User: What is the target, and where is the site?

Expert: It is an ADP ribosyltransferase domain-containing protein from Vibrionaceae, possibly just one domain of it. The site is mostly loops, with some helical residues and a strand residue. Nothing here is measured: structures and outcomes alike are computed predictions.

User: The target sequence is MSRLQPSSMQQQYSLSYESIDALNYYQQNGYQAIRRAILNGENTEEINPIIEHIDSAFEQGIKFTGETYRGESLIKAYSDGLIKVGDIVSPSTFLSTSVSARSTEGFYGGQRSMFELSNGEASIIMPDMRTDELEVLVNRNTFFEVTAIDANPEMGMNNVIYREIAASDIGNRPIKDMHTGENISALEACEF

The starting minibinder is MKIIYYRNDDNDLVIIIQQTDGSLILLFIHPDGTATAEVYDSTKEVADADRDYHAERFGLKRIN

How do they meet?

Expert: The binder's fourth strand makes backbone hydrogen bonds with target Lys63 and Thr65, while its sheet packs against target Met9, Ile62, Phe64, Val99, Ile125 and Leu134. Below, substituted residues are the binder's and their contact partners are the target's.

User: What does G33K+N64Q do? Gly33, in strand four, bonds backbone to backbone with Lys63; Asn64, in strand five, has no steady contact.

Expert: This design ranks higher and becomes the reference. Lys33 keeps the backbone bond and adds hydrogen bonds to Ser14 and the Gln60 backbone, while Gln64 only grazes Ser7 and Ser8. Lysine's reach probably helps, though the two substitutions are not separated.

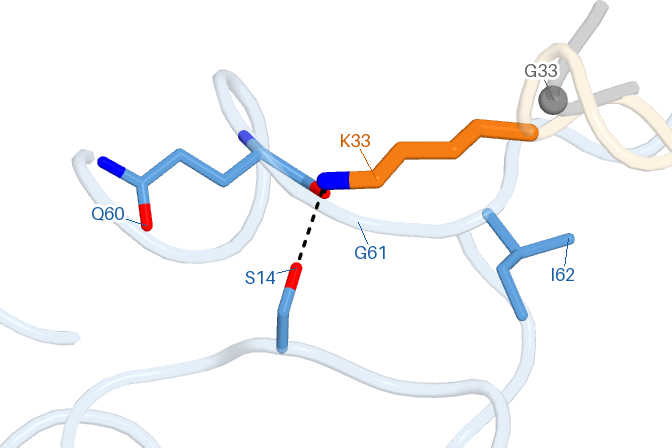
G33K near target Ser14, Gln60 and Ile62, with the old side chain gray, the new one orange and target residues blue. These views use one predicted model apiece and draw its polar contacts as dashes; the discussion ignores those that don't recur across predictions.

User: And R7E+I29K? Arg7 in strand one brushes Gln12; Ile29 in strand three packs against Met9 and Ile62.

Expert: Predicted binding is far weaker, with no reliable pose. Burying lysine's charge among nonpolar residues is a plausible cause, but the charge reversal at position 7 could contribute.

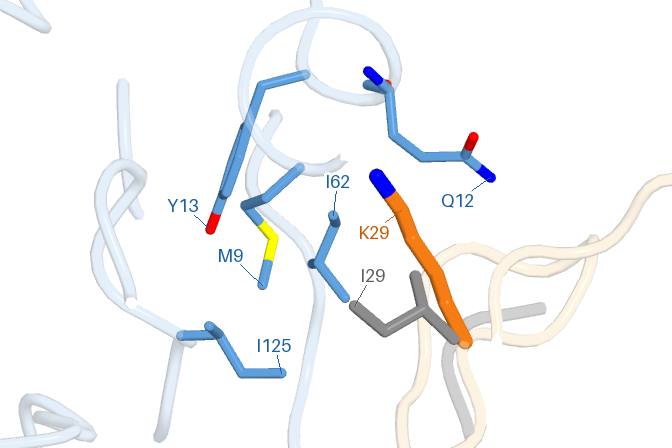
I29K laid onto the earlier pose, near target Met9, Ile62 and Ile125.

User: What about L27K+A35L? Leu27 in strand three contacts Phe64 and Ile125. Ala35 in strand four rests on Ile125 and makes backbone bonds with Lys63 and Thr65.

Expert: The calculation strongly disfavors the pair and cannot place the binder confidently. Lysine may suit the nonpolar patch poorly, and leucine may crowd the paired backbones.

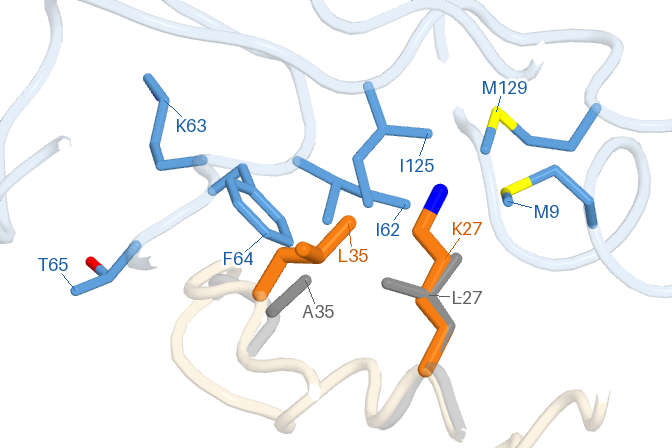
L27K+A35L laid onto the earlier pose, near target Lys63, Phe64, Thr65 and Ile125.

User: Gln64 skims Ser7 and Ser8. How does Q64I fare?

Expert: Predicted binding is essentially unchanged, so the reference stays. Ile64 has no steady contact, suggesting this position contributes little.

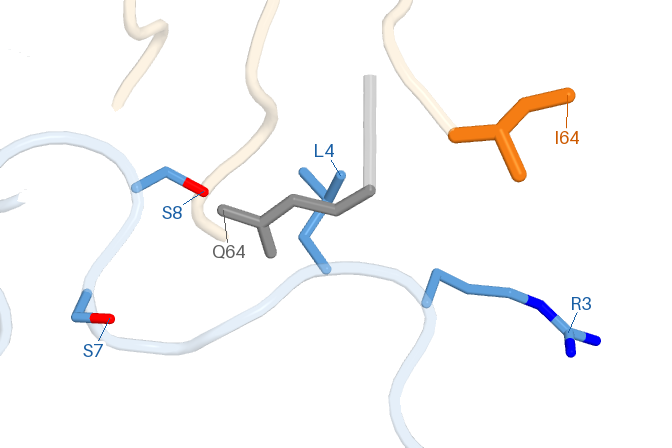
Q64I near target Ser7 and Ser8.

User: What about A35W, where alanine sits against Ile125 and pairs with Lys63 and Thr65?

Expert: It ranks far lower, without a dependable pose. Tryptophan's rings probably cannot fit where the backbones come so close.

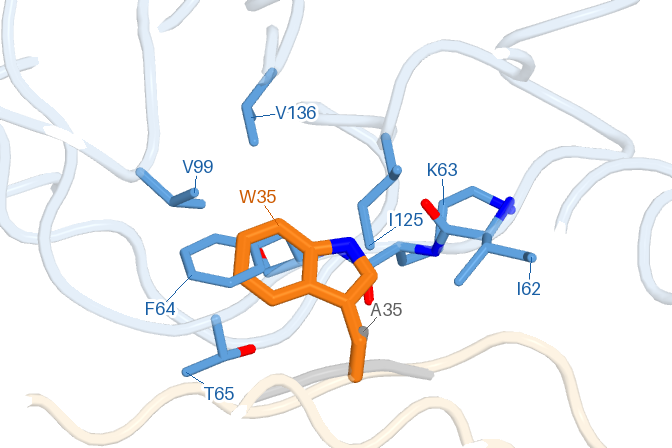
A35W laid onto the earlier pose, near target Lys63, Thr65 and Ile125.

User: Along that strand, Thr36 grazes Phe64 and Thr65, and Ala37 packs against Phe64. What does T36Y+A37M do?

Expert: It is expected to hurt greatly. Tyr36 still only grazes its partners, while Met37 reaches Phe64, Glu67 and Val99, and binder Ala35 loses Ile125. The added bulk may lift the strand, though neither substitution is isolated.

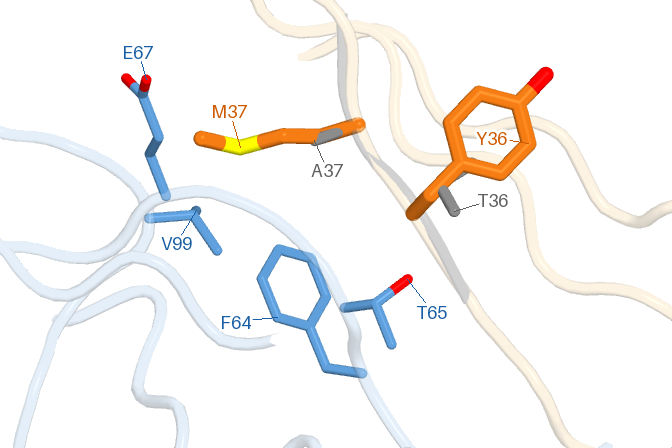
T36Y+A37M near target Phe64, Thr65, Glu67 and Val99.

User: Ile25 in strand three lies on Val99 and Ser100. And I25Y?

Expert: Predicted binding is reduced. Tyr25 keeps both partners, adds Leu134 and hydrogen-bonds to Ser100, but binder Leu13 loses Ser8 and binder Lys33 loses Ser14. Accommodating the ring may disturb the fit elsewhere.

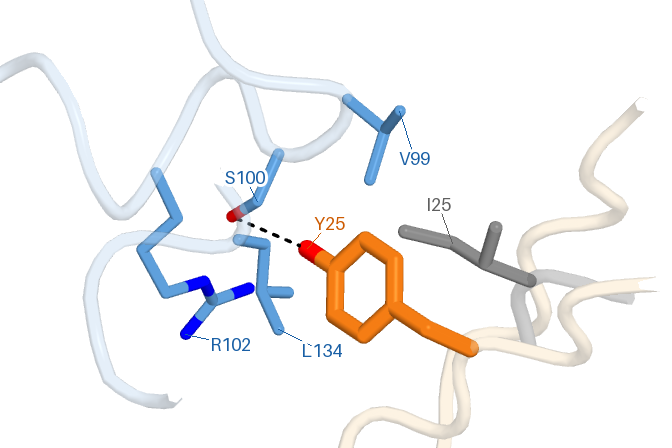
I25Y near target Val99, Ser100 and Leu134.

User: How about L13Q+P31I? Leu13 in strand two contacts Ser8, Met9 and Gln12; Pro31, in a loop, has no steady partner.

Expert: The design ranks about level and is not kept. Gln13 retains only Gln12, Ile31 finds no partner, and binder Leu27 and Ala35 lose Ile125. The contacts do not explain why these losses are tolerated.

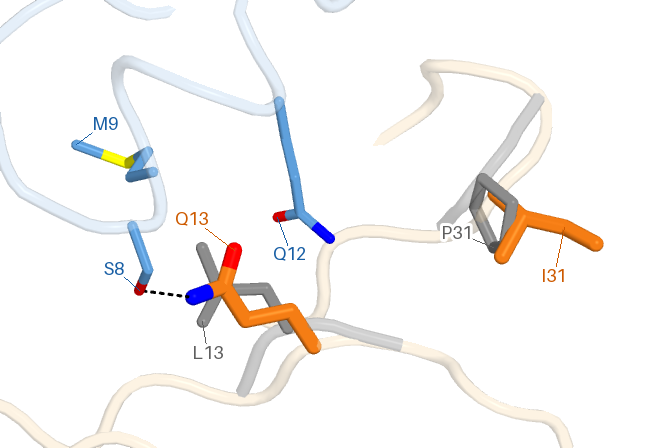
L13Q+P31I near target Ser8, Met9 and Gln12.

User: What of K33G+F58K? Lys33 bonds to Ser14, Gln60 and Lys63; Phe58, in the helix, has no lasting target contact.

Expert: Predicted binding is weaker. Gly33 keeps only the Lys63 backbone bond, and Lys58 gains no contact. That fits a useful role for Lys33, although losing Phe58 might also unsettle the binder's fold.

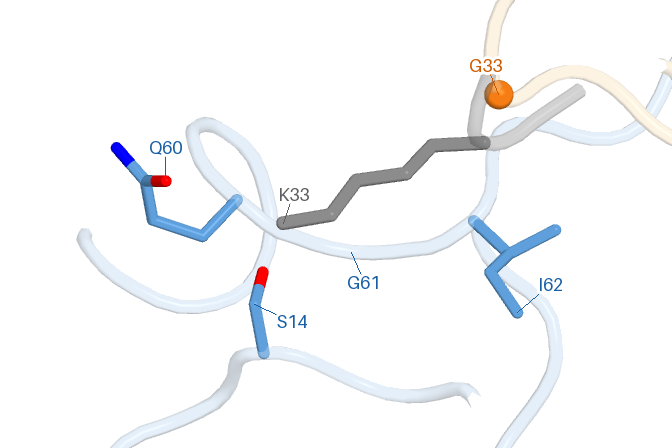
K33G near target Ser14, Gln60 and Ile62.

User: And I29L+K33T? Ile29 rests on Met9 and Ile62, while Lys33 bonds to Ser14, Gln60 and Lys63.

Expert: This pair ranks much lower. Leu29 holds Ile62 but loses Met9, and Thr33 retains just the backbone bond. Altered branching and shorter reach may both matter.

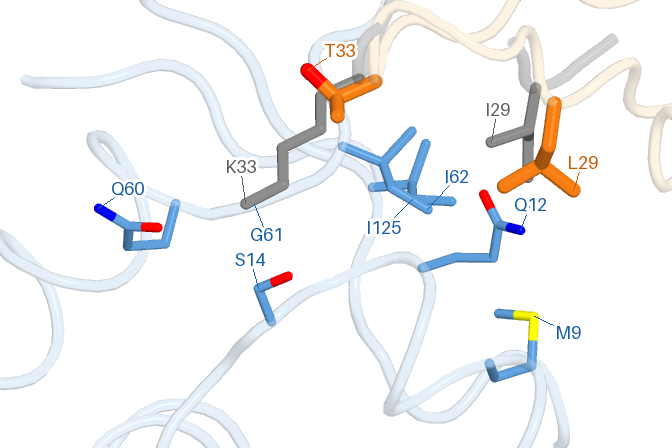
I29L+K33T near target Met9, Ser14, Gln60 and Ile62.

User: What does A35L do alone, replacing the alanine that meets Lys63, Thr65 and Ile125?

Expert: Predicted binding is greatly reduced, and no convincing pose emerges. As with tryptophan, size is the likely problem. This substitution could account for the L27K+A35L result, leaving the effect of L27K unknown.

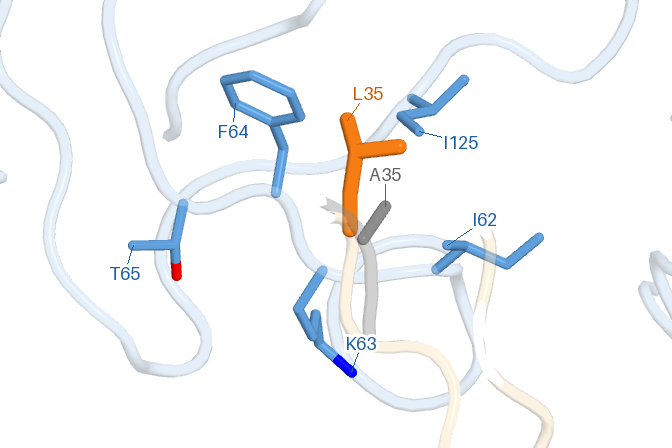
A35L laid onto the earlier pose, near target Lys63, Thr65 and Ile125.

User: Asp21, in a loop, starts out salt-bridged to Arg102 but only brushes it in the reference. What about D21S?

Expert: The calculation favors it, making it the new reference. Ser21 hydrogen-bonds to Arg102 and the pose shifts, so binder Gln19 and Thr20 hydrogen-bond to Asp132. Binder Leu13, Ile25 and Leu27 lose Ser8, Ser100 and Phe64, respectively. Removing a negative charge may let the loop approach acidic Asp132.

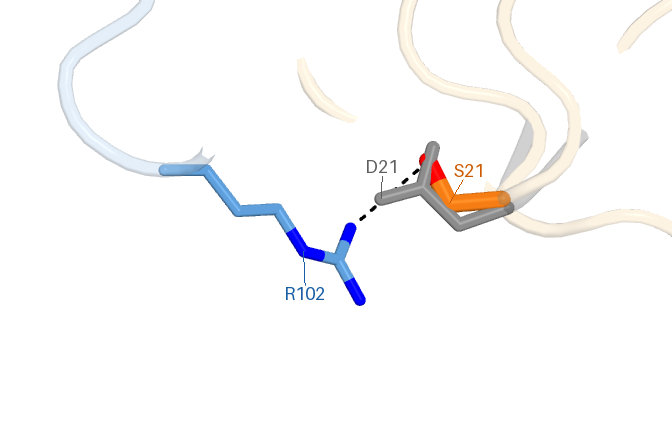
D21S near target Arg102, with the old binder laid onto the new pose.

User: How does I4V+L27V fare? Ile4 in strand one has no steady partner; Leu27 now contacts Ile125 and Leu134.

Expert: Predicted binding is improved, and this design becomes the reference. Val4 stays out of contact and Val27 keeps only Leu134, but binder Ile3 gains Met129 and Arg130, and binder Ile15 gains Met129. A smaller residue at 27 may let the sheet settle closer, though I4V could share the credit.

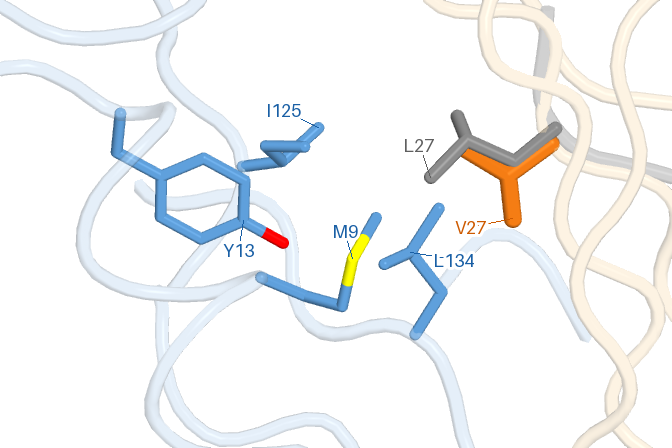
L27V near target Ile125 and Leu134.

User: Tyr5 in strand one and Leu13 both lean on Met9. What about Y5K+L13I?

Expert: Together they are expected to hurt. Lys5 just skims Gln11 and Gln12, and Ile13 moves to Gln12. Binder Met1 and Ile3 lose Arg130, and binder Ile15 loses Met129. Giving up the packing around Met9 probably loosens this side.

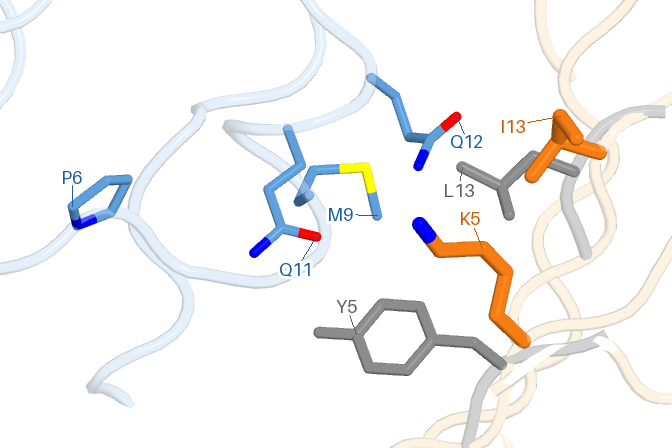
Y5K+L13I near target Met9, Gln11 and Gln12.

User: And I3V+A35R? Ile3 in strand one packs against Met129 and Arg130; Ala35 pairs with Lys63 and Thr65.

Expert: Predicted binding is much weaker, and the binder's placement is uncertain. Arginine likely crowds position 35, as leucine and tryptophan seem to; the effect of I3V cannot be separated.

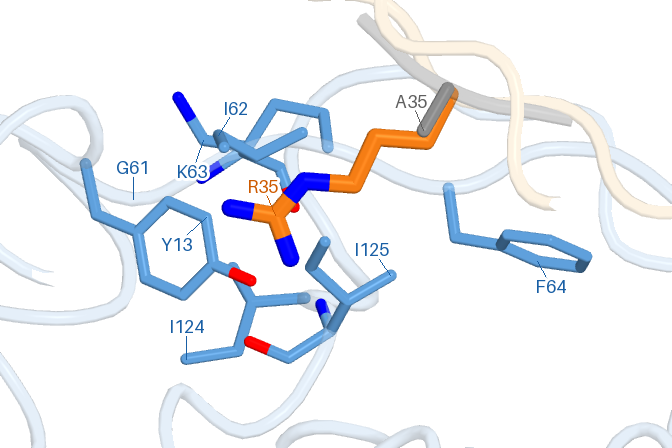
A35R laid onto the earlier pose, near target Ile62, Lys63 and Ile125.

User: What does L13T do, given that Leu13 contacts Met9?

Expert: It ranks lower. Thr13 only grazes Gln12. Binder Ile15 trades Met129 for Met9 and binder Ile17 picks up Met129, while binder Ile3 loses Arg130 and binder Ile29 loses Ile125. Since glutamine is tolerated in the earlier pose, short reach or branching near the backbone seems a likelier cause than polarity.

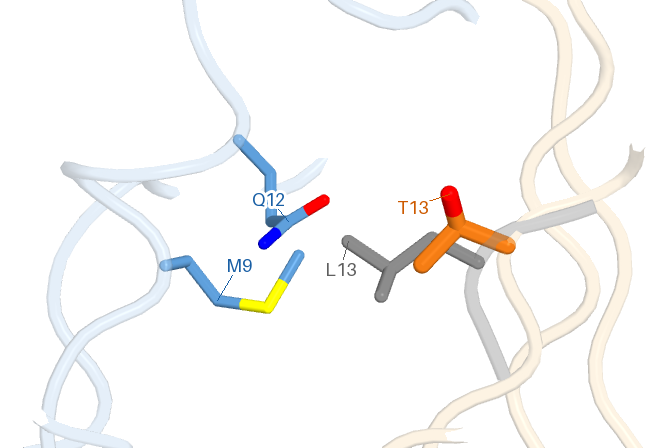
L13T near target Met9 and Gln12.

User: Which design is best overall?

Expert: The one carrying I4V+D21S+L27V+G33K+N64Q, which ranks far higher than the start and has a confidently predicted interface. Its sequence is MKIVYYRNDDNDLVIIIQQTSGSLILVFIHPDKTATAEVYDSTKEVADADRDYHAERFGLKRIQ

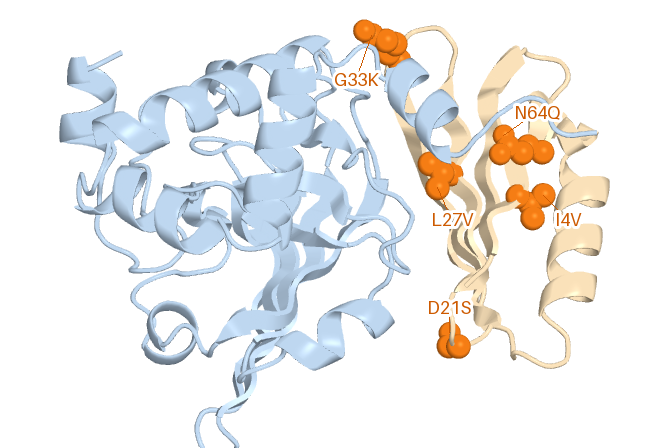
The final complex, with the target pale blue, the binder pale orange and side chains that differ from the start as orange spheres.

User: What does this target want from a binder?

Expert: The predictions favor an edge strand paired with target Lys63 and Thr65, with small alanines at binder positions 35 and 37 and a lysine at 33 reaching the target's Gln60 backbone.

Beside it, they favor fitted, largely nonpolar packing: binder Ile29 on target Ile62 and Ile125, Val27 on Leu134, Ile25 on Val99, Tyr5 and Leu13 on Met9, and Ile3 and Ile15 on Met129.

At the rim, they favor serine over aspartate at binder position 21. In the final model, binder Gln19 and Thr20 hydrogen-bond to target Asp132, while binder Ser23 and Asp41 engage target Arg102.

The clearest thing to avoid is bulk at binder position 35. Tyrosine at 25 and threonine at 13 are also disfavored. Lysine at 5 or 29 and larger residues at 36 and 37 look unfavorable too, though that evidence comes only from paired substitutions.